The surface this binder covers is a long, largely hydrophobic groove between the helices of a calcineurin B-like protein from flowering plants (Mesangiospermae), with charged residues along its rim. The 80-residue minibinder starts with its fourth helix in the groove and its first and third helices against the edges. All structures and outcomes here are computed predictions, with no affinity measurements behind them.

Target sequence: MGCVFVKQVKHTPGYEDPVVLASETAFTVSEVEVLYELFKKISHLIIKDGLIHKEEFQLALFKNSNRHNLFADRVFDLFDVKRNGVIEFGEFVRSLSVFHPNTQQEEKIRFVFRLYDLRSTGYIEKEELKEMVIALLSESDLCLSDDVVEIIVDQTFKLADSNDDGRIDPVEWKDFVKKNPSLLKNMTLPYLK

Starting binder, the first lead: MKKIVRSLKDIFEDDDEYLEILEDVIEEMEDDDDDDDRRFLRILLRRFLEDIKDENNEDDYAKLAQYLIGIYFAFLFASI

Co-folded model of the target and the binder:
């Protein structure tokens, strides 16, 4: 009985071969297989259709879904490359590849820029940075002081907005990150195995 | 908890002050039966913000904000 049903095991909708995904990313085949187990776990949290929905992603990221969080929503939107409202396995692996130690720093820099460029203007606006900082801090259960948020925003712009036009372009962002390379540590997670 | 600690040590490897705070929180929580990653995150972030406030180092607020992305993803990967 069990052996016959094992032969009929179905993968999630839109499943892609780990060998293909490993060839297109910095992950090994073994790492991709581990990511499939994570993907399945997340895709089963709420809606058991084998795809990651926005609420499942927020629950996995924060261990809590009491209210919507702009950071989780933004990361979900960047991971949902096909823009079909779900994260498929291939999208999950390719998007997480940015965090691999072997992934180029330029790619990590571009990802974080896109994360902050909420309105896709090609610039990080002061208000967009403020919105994201508030979202990042809201999960700490700390009382968010306007002073803390304003200090973060003002300091970032003081250091990054070299032409002082009130917005950060991709060149300014790249220069800022390269002057502060420890900041790229937030985009490198070597313990996937 | 061990996976998250390893990841955070890598994230903060060039930041002795953040590493010191991380180790203090780890030591504080080793006597605690609570294995709640969210509680660990909350305590850790509170300690970072309090330290920055006490030292009046504005550069450290911006640095913490940039680390938050990696911290949250470290918690996601630790769930494997």
């Amino acid at each position: 009985m069990g052996c016959v049903f094992v032969k009929q095991v179905k993968h999630t909708p839109g499943y892609e071969d780990p060998v293909v995904l490993a060839s297109e990313t910095a992950f090994t085949v073994s790492e991709v297989e581990v990511l499939y187990e994570l993907f399945k776990k997340i895709s089963h949290l709420i809606i058991k259709d084998g795809l990651i929905h926005k609420e499942e992603f927020q629950l996995a990221l924060f261990k809590n879904s009491n209210r919507h969080n702009l950071f989780a929503d933004r990361v979900f939107d960047l991971f949902d490359v096909k823009r079909n409202g779900v994260i498929e396995f291939g999208e999950f692996v390719r998007s997480l590849s940015v965090f691999h130690p072997n992934t180029q720093q330029e790619e990590k820099i571009r990802f974080v820029f896109r994360l902050y460029d909420l309105r896709s203007t090609g610039y990080i606006e002061k208000e967009e940075l403020k919105e994201m900082v508030i979202a990042l801090l809201s999960e700490s259960d700390l009382c968010l002081s306007d002073d803390v948020v304003e200090i973060i925003v003002d300091q970032t712009f003081k250091l990054a907005d070299s032409n002082d036009d009130g917005r950060i372009d991709p060149v300014e962002w790249k220069d800022f990150v390269k002057k502060n390379p420890s900041l790229l540590k937030n985009m490198t997670l070597p313990y996937l195995k | 908890m061990k996976k998250i600690v390893r990841s955070l040590k890598d994230i903060f490897e060039d930041d002795d002050e953040y590493l010191e705070i991380l180790e203090d929180v780890i030591e504080e929580m080793e006597d605690d039966d609570d294995d709640d990653d969210r509680r660990f995150l909350r305590i850790l972030l509170r300690r970072f913000l309090e330290d920055i406030k006490d030292e009046n180092n504005e550069d450290d607020y911006a640095k913490l904000a940039q680390y938050l992305i990696g911290i949250y993803f470290a918690f996601l990967f630790a769930s494997i």

Under D51->F/F77->M, the predicted affinity stays about level. Binder position 51 makes no lasting contact in either form. On helix 4, methionine keeps the phenylalanine's contacts with target L96 and L189 and trades L192 for F99 and Y191, so one hydrophobic side chain seems to stand in for another. Neither edit is kept.

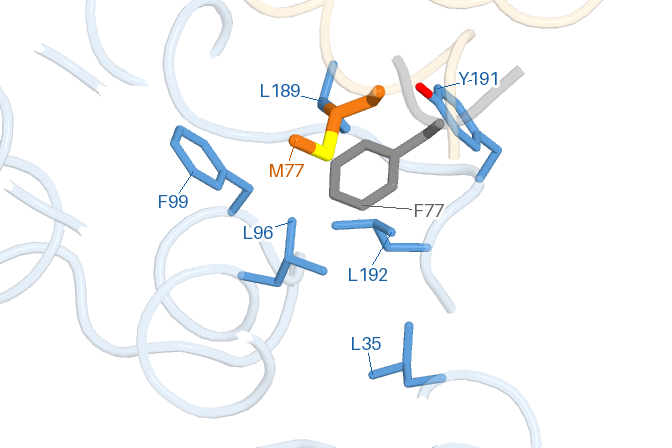
F77->M near target L96, F99, L189 and Y191, with the old side chain gray, the new one orange and target residues blue. Here and below, any dashes link polar atoms that lie close in one sampled model; the discussion ignores those that don't recur across predictions.

Predicted binding by the E13->D/L45->A design trails that of the current lead. In the lead, binder E13 forms a salt bridge with target K185, and binder L45 rests against target S140. The variant cannot be placed reliably, but both side chains are shorter and may fall short of their partners. Both edits are dropped.

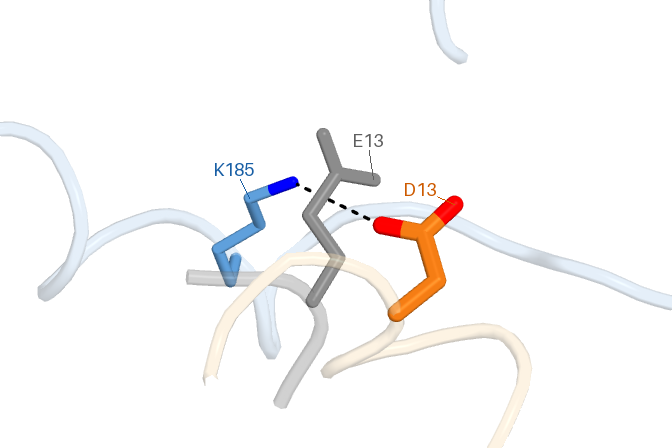
E13->D beside target K185.

With E13->L/L49->Q in place, the target is expected to be engaged less well than by the current lead, which stays. Leucine cannot form the salt bridge to target K185, and glutamine puts a polar group where binder L49 met target L142. Either could be costly, though no dependable structure shows which.

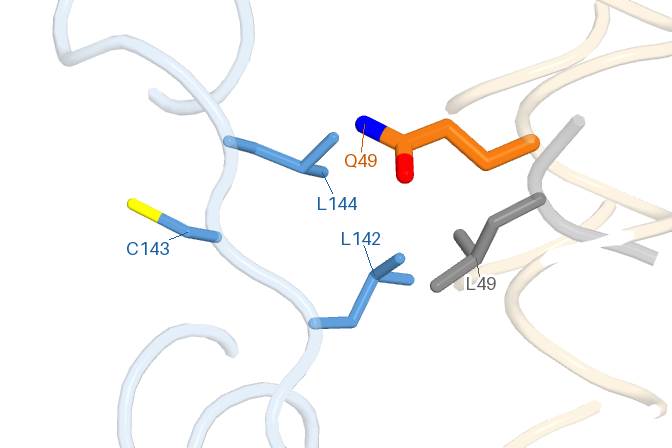
L49->Q beside target L142, C143 and L144.

By the model's reckoning, Q66->N/Y72->S binds about as well as the current lead, and it is not kept. The binder shifts, and its residue 66 hydrogen-bonds to target N180 instead of Y116 and N186. Serine at 72 still touches target F71 and L136 but loses F62 and E139. The large tyrosine ring appears dispensable in this pairing.

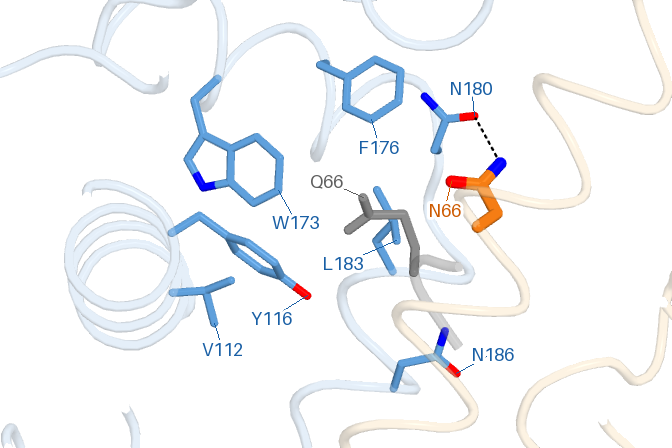
Q66->N among target Y116, N180, L183 and N186.

The predicted consequence of A65->R/L68->R is greatly weakened binding. In the current lead, binder A65 lies against target I152, and binder L68 against target L136 and L137. The variant's placement is uncertain, but burying long, charged side chains on this greasy wall would probably crowd it and strip the charges of water. The edits are discarded.

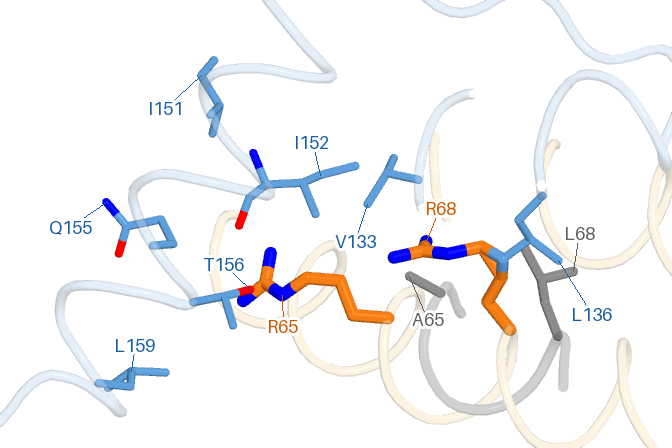
A65->R/L68->R near target V133, L136, I152 and T156.

Under Y72->Q/F75->I, the computed affinity moves upward. The binder shifts, and its Q72 keeps target F71 and L136 as neighbours while hydrogen-bonding to target Y116 and the M132 backbone. Binder I75 reaches target F62, whereas the phenylalanine had no stable partner. The gain could come from either edit or from the repositioning. This design becomes the current lead.

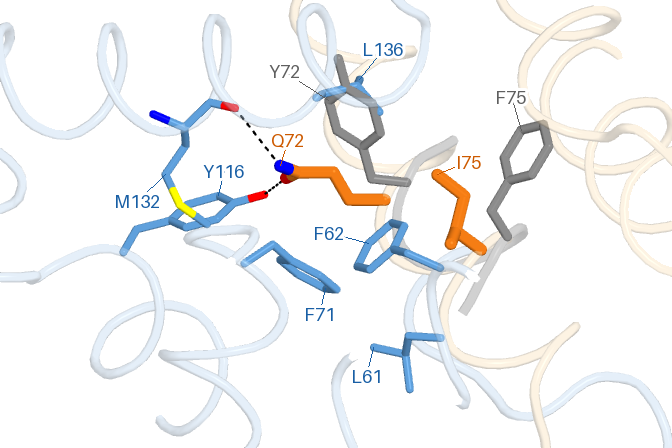
Y72->Q/F75->I near target F62, F71, Y116 and M132, with the old binder laid onto the new pose.

Modelled binding by D10->W/G70->Y/I80->Y falls far behind that of the current lead, so none is kept. In the lead, binder D10 and G70 only graze target K185 and N186, respectively, while binder I80 sits against target L38 and L96. The aromatic rings may need more room than these sites offer, especially in place of glycine, but no trustworthy complex confirms this.

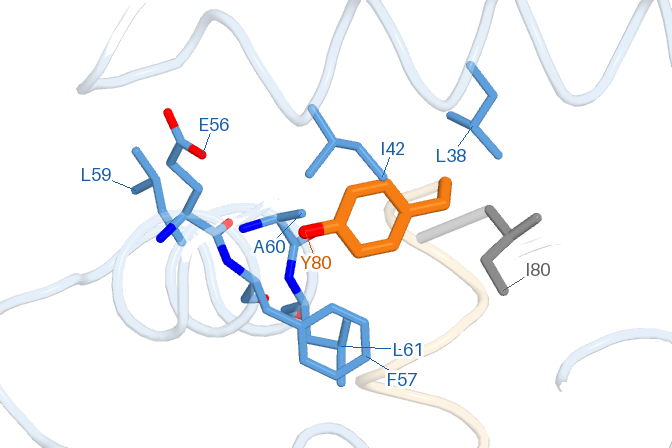
I80->Y near target L38, I42, F57 and L61, with the variant laid onto the earlier design's pose.

With I11->M/F77->M in place, the target is predicted to be engaged far better than by the current lead. On helix 1, residue 11 moves from target N186 to S182 and L183, adding a backbone hydrogen bond to S182. Binder M77 keeps most of the phenylalanine's contacts, with target F99 and T188 to P190. Elsewhere, binder R38 gains a salt bridge to target D141. Since F77->M was earlier part of a neutral pair, M11 is a tempting explanation, but the background differs and neither edit is isolated. Both carry forward.

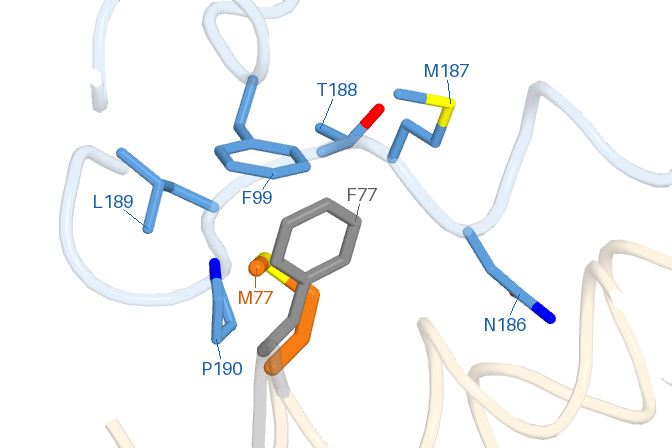
F77->M against target F99, T188, L189 and P190.

By the model's reckoning, Q66->M/I69->G/F73->L is a far weaker binder than the current lead, and it is set aside. These positions face into the groove. In the lead, binder Q66 hydrogen-bonds to the target F176 backbone, binder I69 meets target Y116 and W173, and binder F73 nestles among target F71, F99, F111, V112 and L115. With no reliable pose, lost polar bonding, emptier pockets and a helix loosened by glycine are all plausible causes.

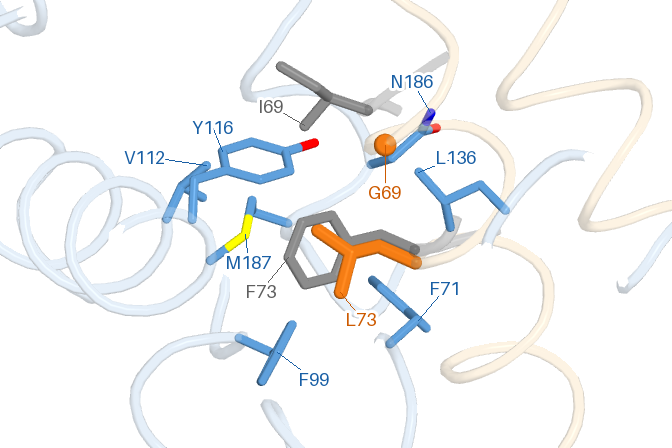
I69->G/F73->L among target F71, F99, V112 and Y116.

The computed consequence of R38->Y/A62->L/M77->Y is much weaker binding, so the lead stands. Binder residue 38 gives up its salt bridge to target D141 and meets target F62. Binder L62 trades target Q155 for F176, and binder Y77 adds hydrogen bonds to the target backbone at N186 and T188. Meanwhile, helix 1 loses its bonds to target S182 and K185. The losses apparently outweigh the new contacts.

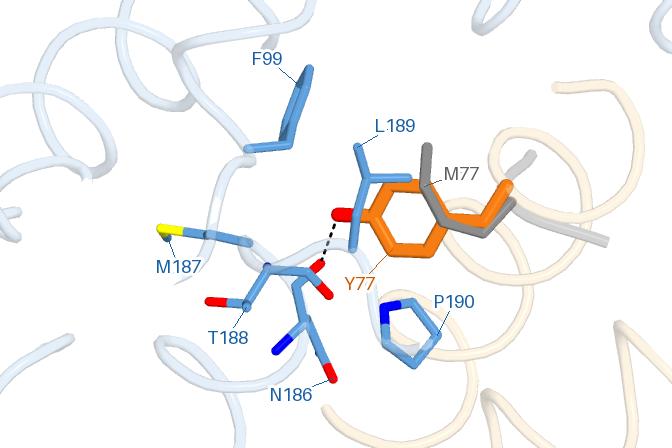
M77->Y beside target F99, N186, T188 and L189.

Under Q66->F/F73->M, the predicted affinity drops steeply. Binder F66 lies against target W173, F176 and L183 but loses the glutamine's hydrogen bond. Of the pocket that surrounded binder F73, methionine reaches only target F99, and binder M11 lets go of target S182 and L183. An underfilled pocket is a likely cost, though position 66 has again changed alongside it. Neither edit survives.

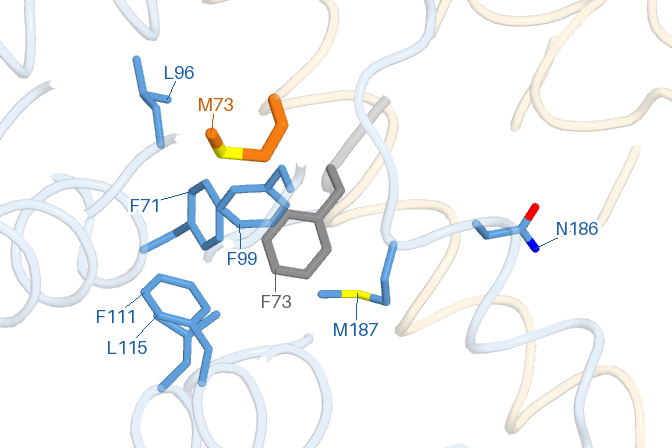
F73->M among target F71, F99, F111 and L115.

Expected binding by K63->N/I71->D lags far behind that of the current lead, which is retained. Both original helix 4 residues only brush the target. Binder N63 has no regular partner, and binder D71 gains a hydrogen bond to target N186 while helix 1 loses its bonds to target S182 and K185. A charge near hydrophobic target L136 may be unfavorable, but the contacts alone do not explain so large a drop.

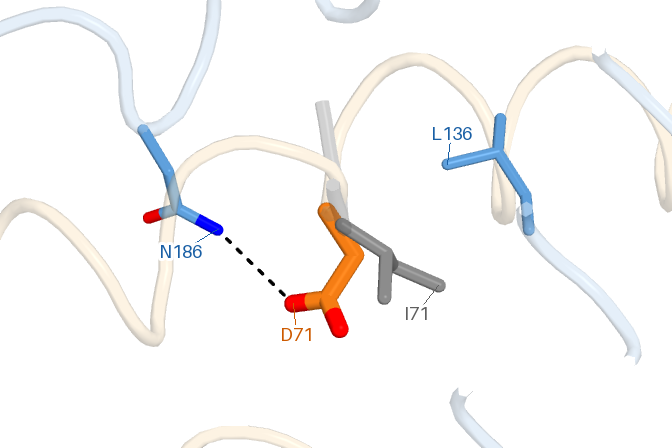
I71->D near target L136 and N186.

With D10->N/I80->L in place, the target is modelled as engaged about as well as by the current lead. Binder residue 10 keeps its backbone hydrogen bond to target K185, which presumably needs no charge. At the binder's tip, leucine retains target L189 and adds L38. These conservative edits are not adopted.

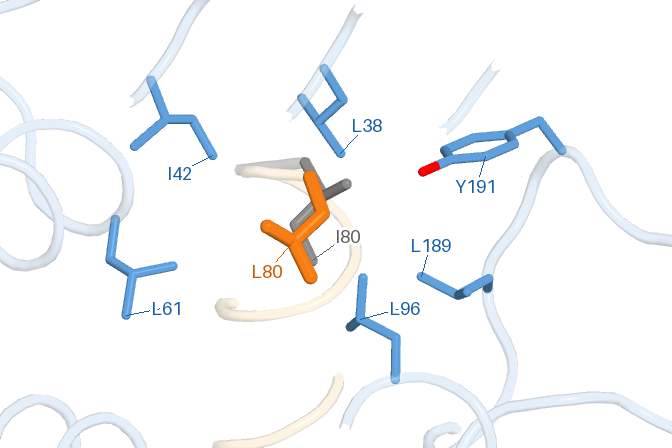
I80->L near target L38, L96 and L189.

By the model's reckoning, M11->Q/L45->P/R46->L binds far more weakly than the current lead, and it is dropped. Binder Q11 hydrogen-bonds to target S182, L183 and N186. On helix 3, L46 takes over the packing against target L142 as P45 withdraws, and binder R38 loses its salt bridge to target D141. Proline lacks the backbone NH that a helix relies on, so it may distort this flank.

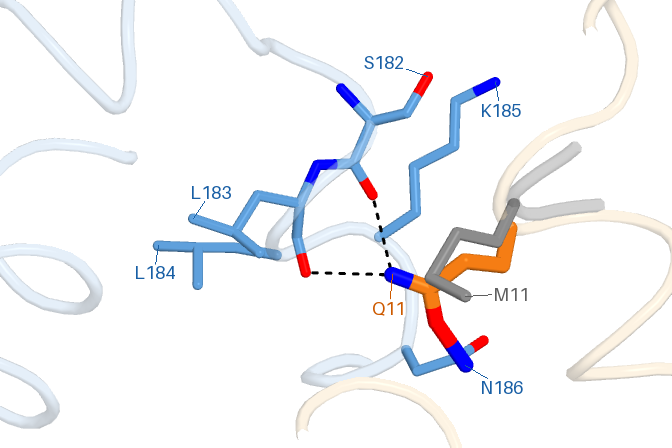
M11->Q beside target S182, L183 and N186.

The predicted consequence of L41->R/L76->F/S79->N is greatly strengthened binding. Binder L41 scarcely reached target S140, whereas arginine hydrogen-bonds to it and to the target E139 backbone. Binder L76 touched target L61 and F71, while phenylalanine spreads across target F57, L61, F62, V75, F79 and F99. Binder N79 keeps serine's bond to the target L61 backbone and adds contact with target K63. A fuller pocket and a better match to the acidic rim may both contribute. All three edits are kept.

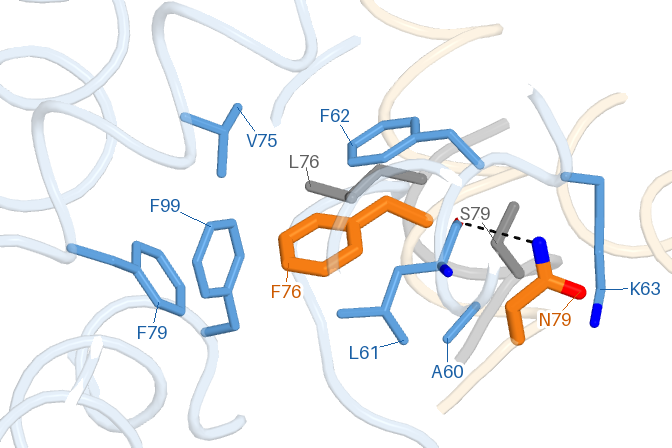
L76->F/S79->N among target L61, F62, K63, V75 and F99.

The best design overall, predicted to bind far better than the start, carries I11->M/L41->R/Y72->Q/F75->I/L76->F/F77->M/S79->N.

Its sequence: MKKIVRSLKDMFEDDDEYLEILEDVIEEMEDDDDDDDRRFRRILLRRFLEDIKDENNEDDYAKLAQYLIGIQFAIFMANI

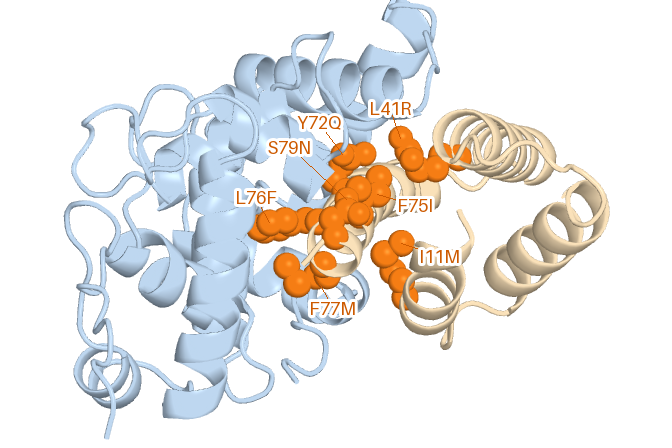
The whole final complex, with the target pale blue, the binder pale orange and side chains that differ from the start as orange spheres.

For this target, the predictions favor a binder helix with a continuous hydrophobic face: phenylalanines at 73 and 76 in the aromatic-rich pockets, supported by L68, I69, M77 and isoleucine or leucine at 80. Glutamine suits binder positions 66 and 72, and asparagine suits 79. On the flanks, they favor binder M11 against target S182 and L183, binder E13 opposite target K185, and binder arginines at 38 and 41 facing the target's acidic E139 to D141 stretch.

They disfavor designs that put charge at binder 65, 68 or 71, shrink 69 or 73, crowd 70, or place proline in helix 3, and extra hydrogen bonds alone do not assure a gain. Because every design combines edits, each single-position preference remains an inference.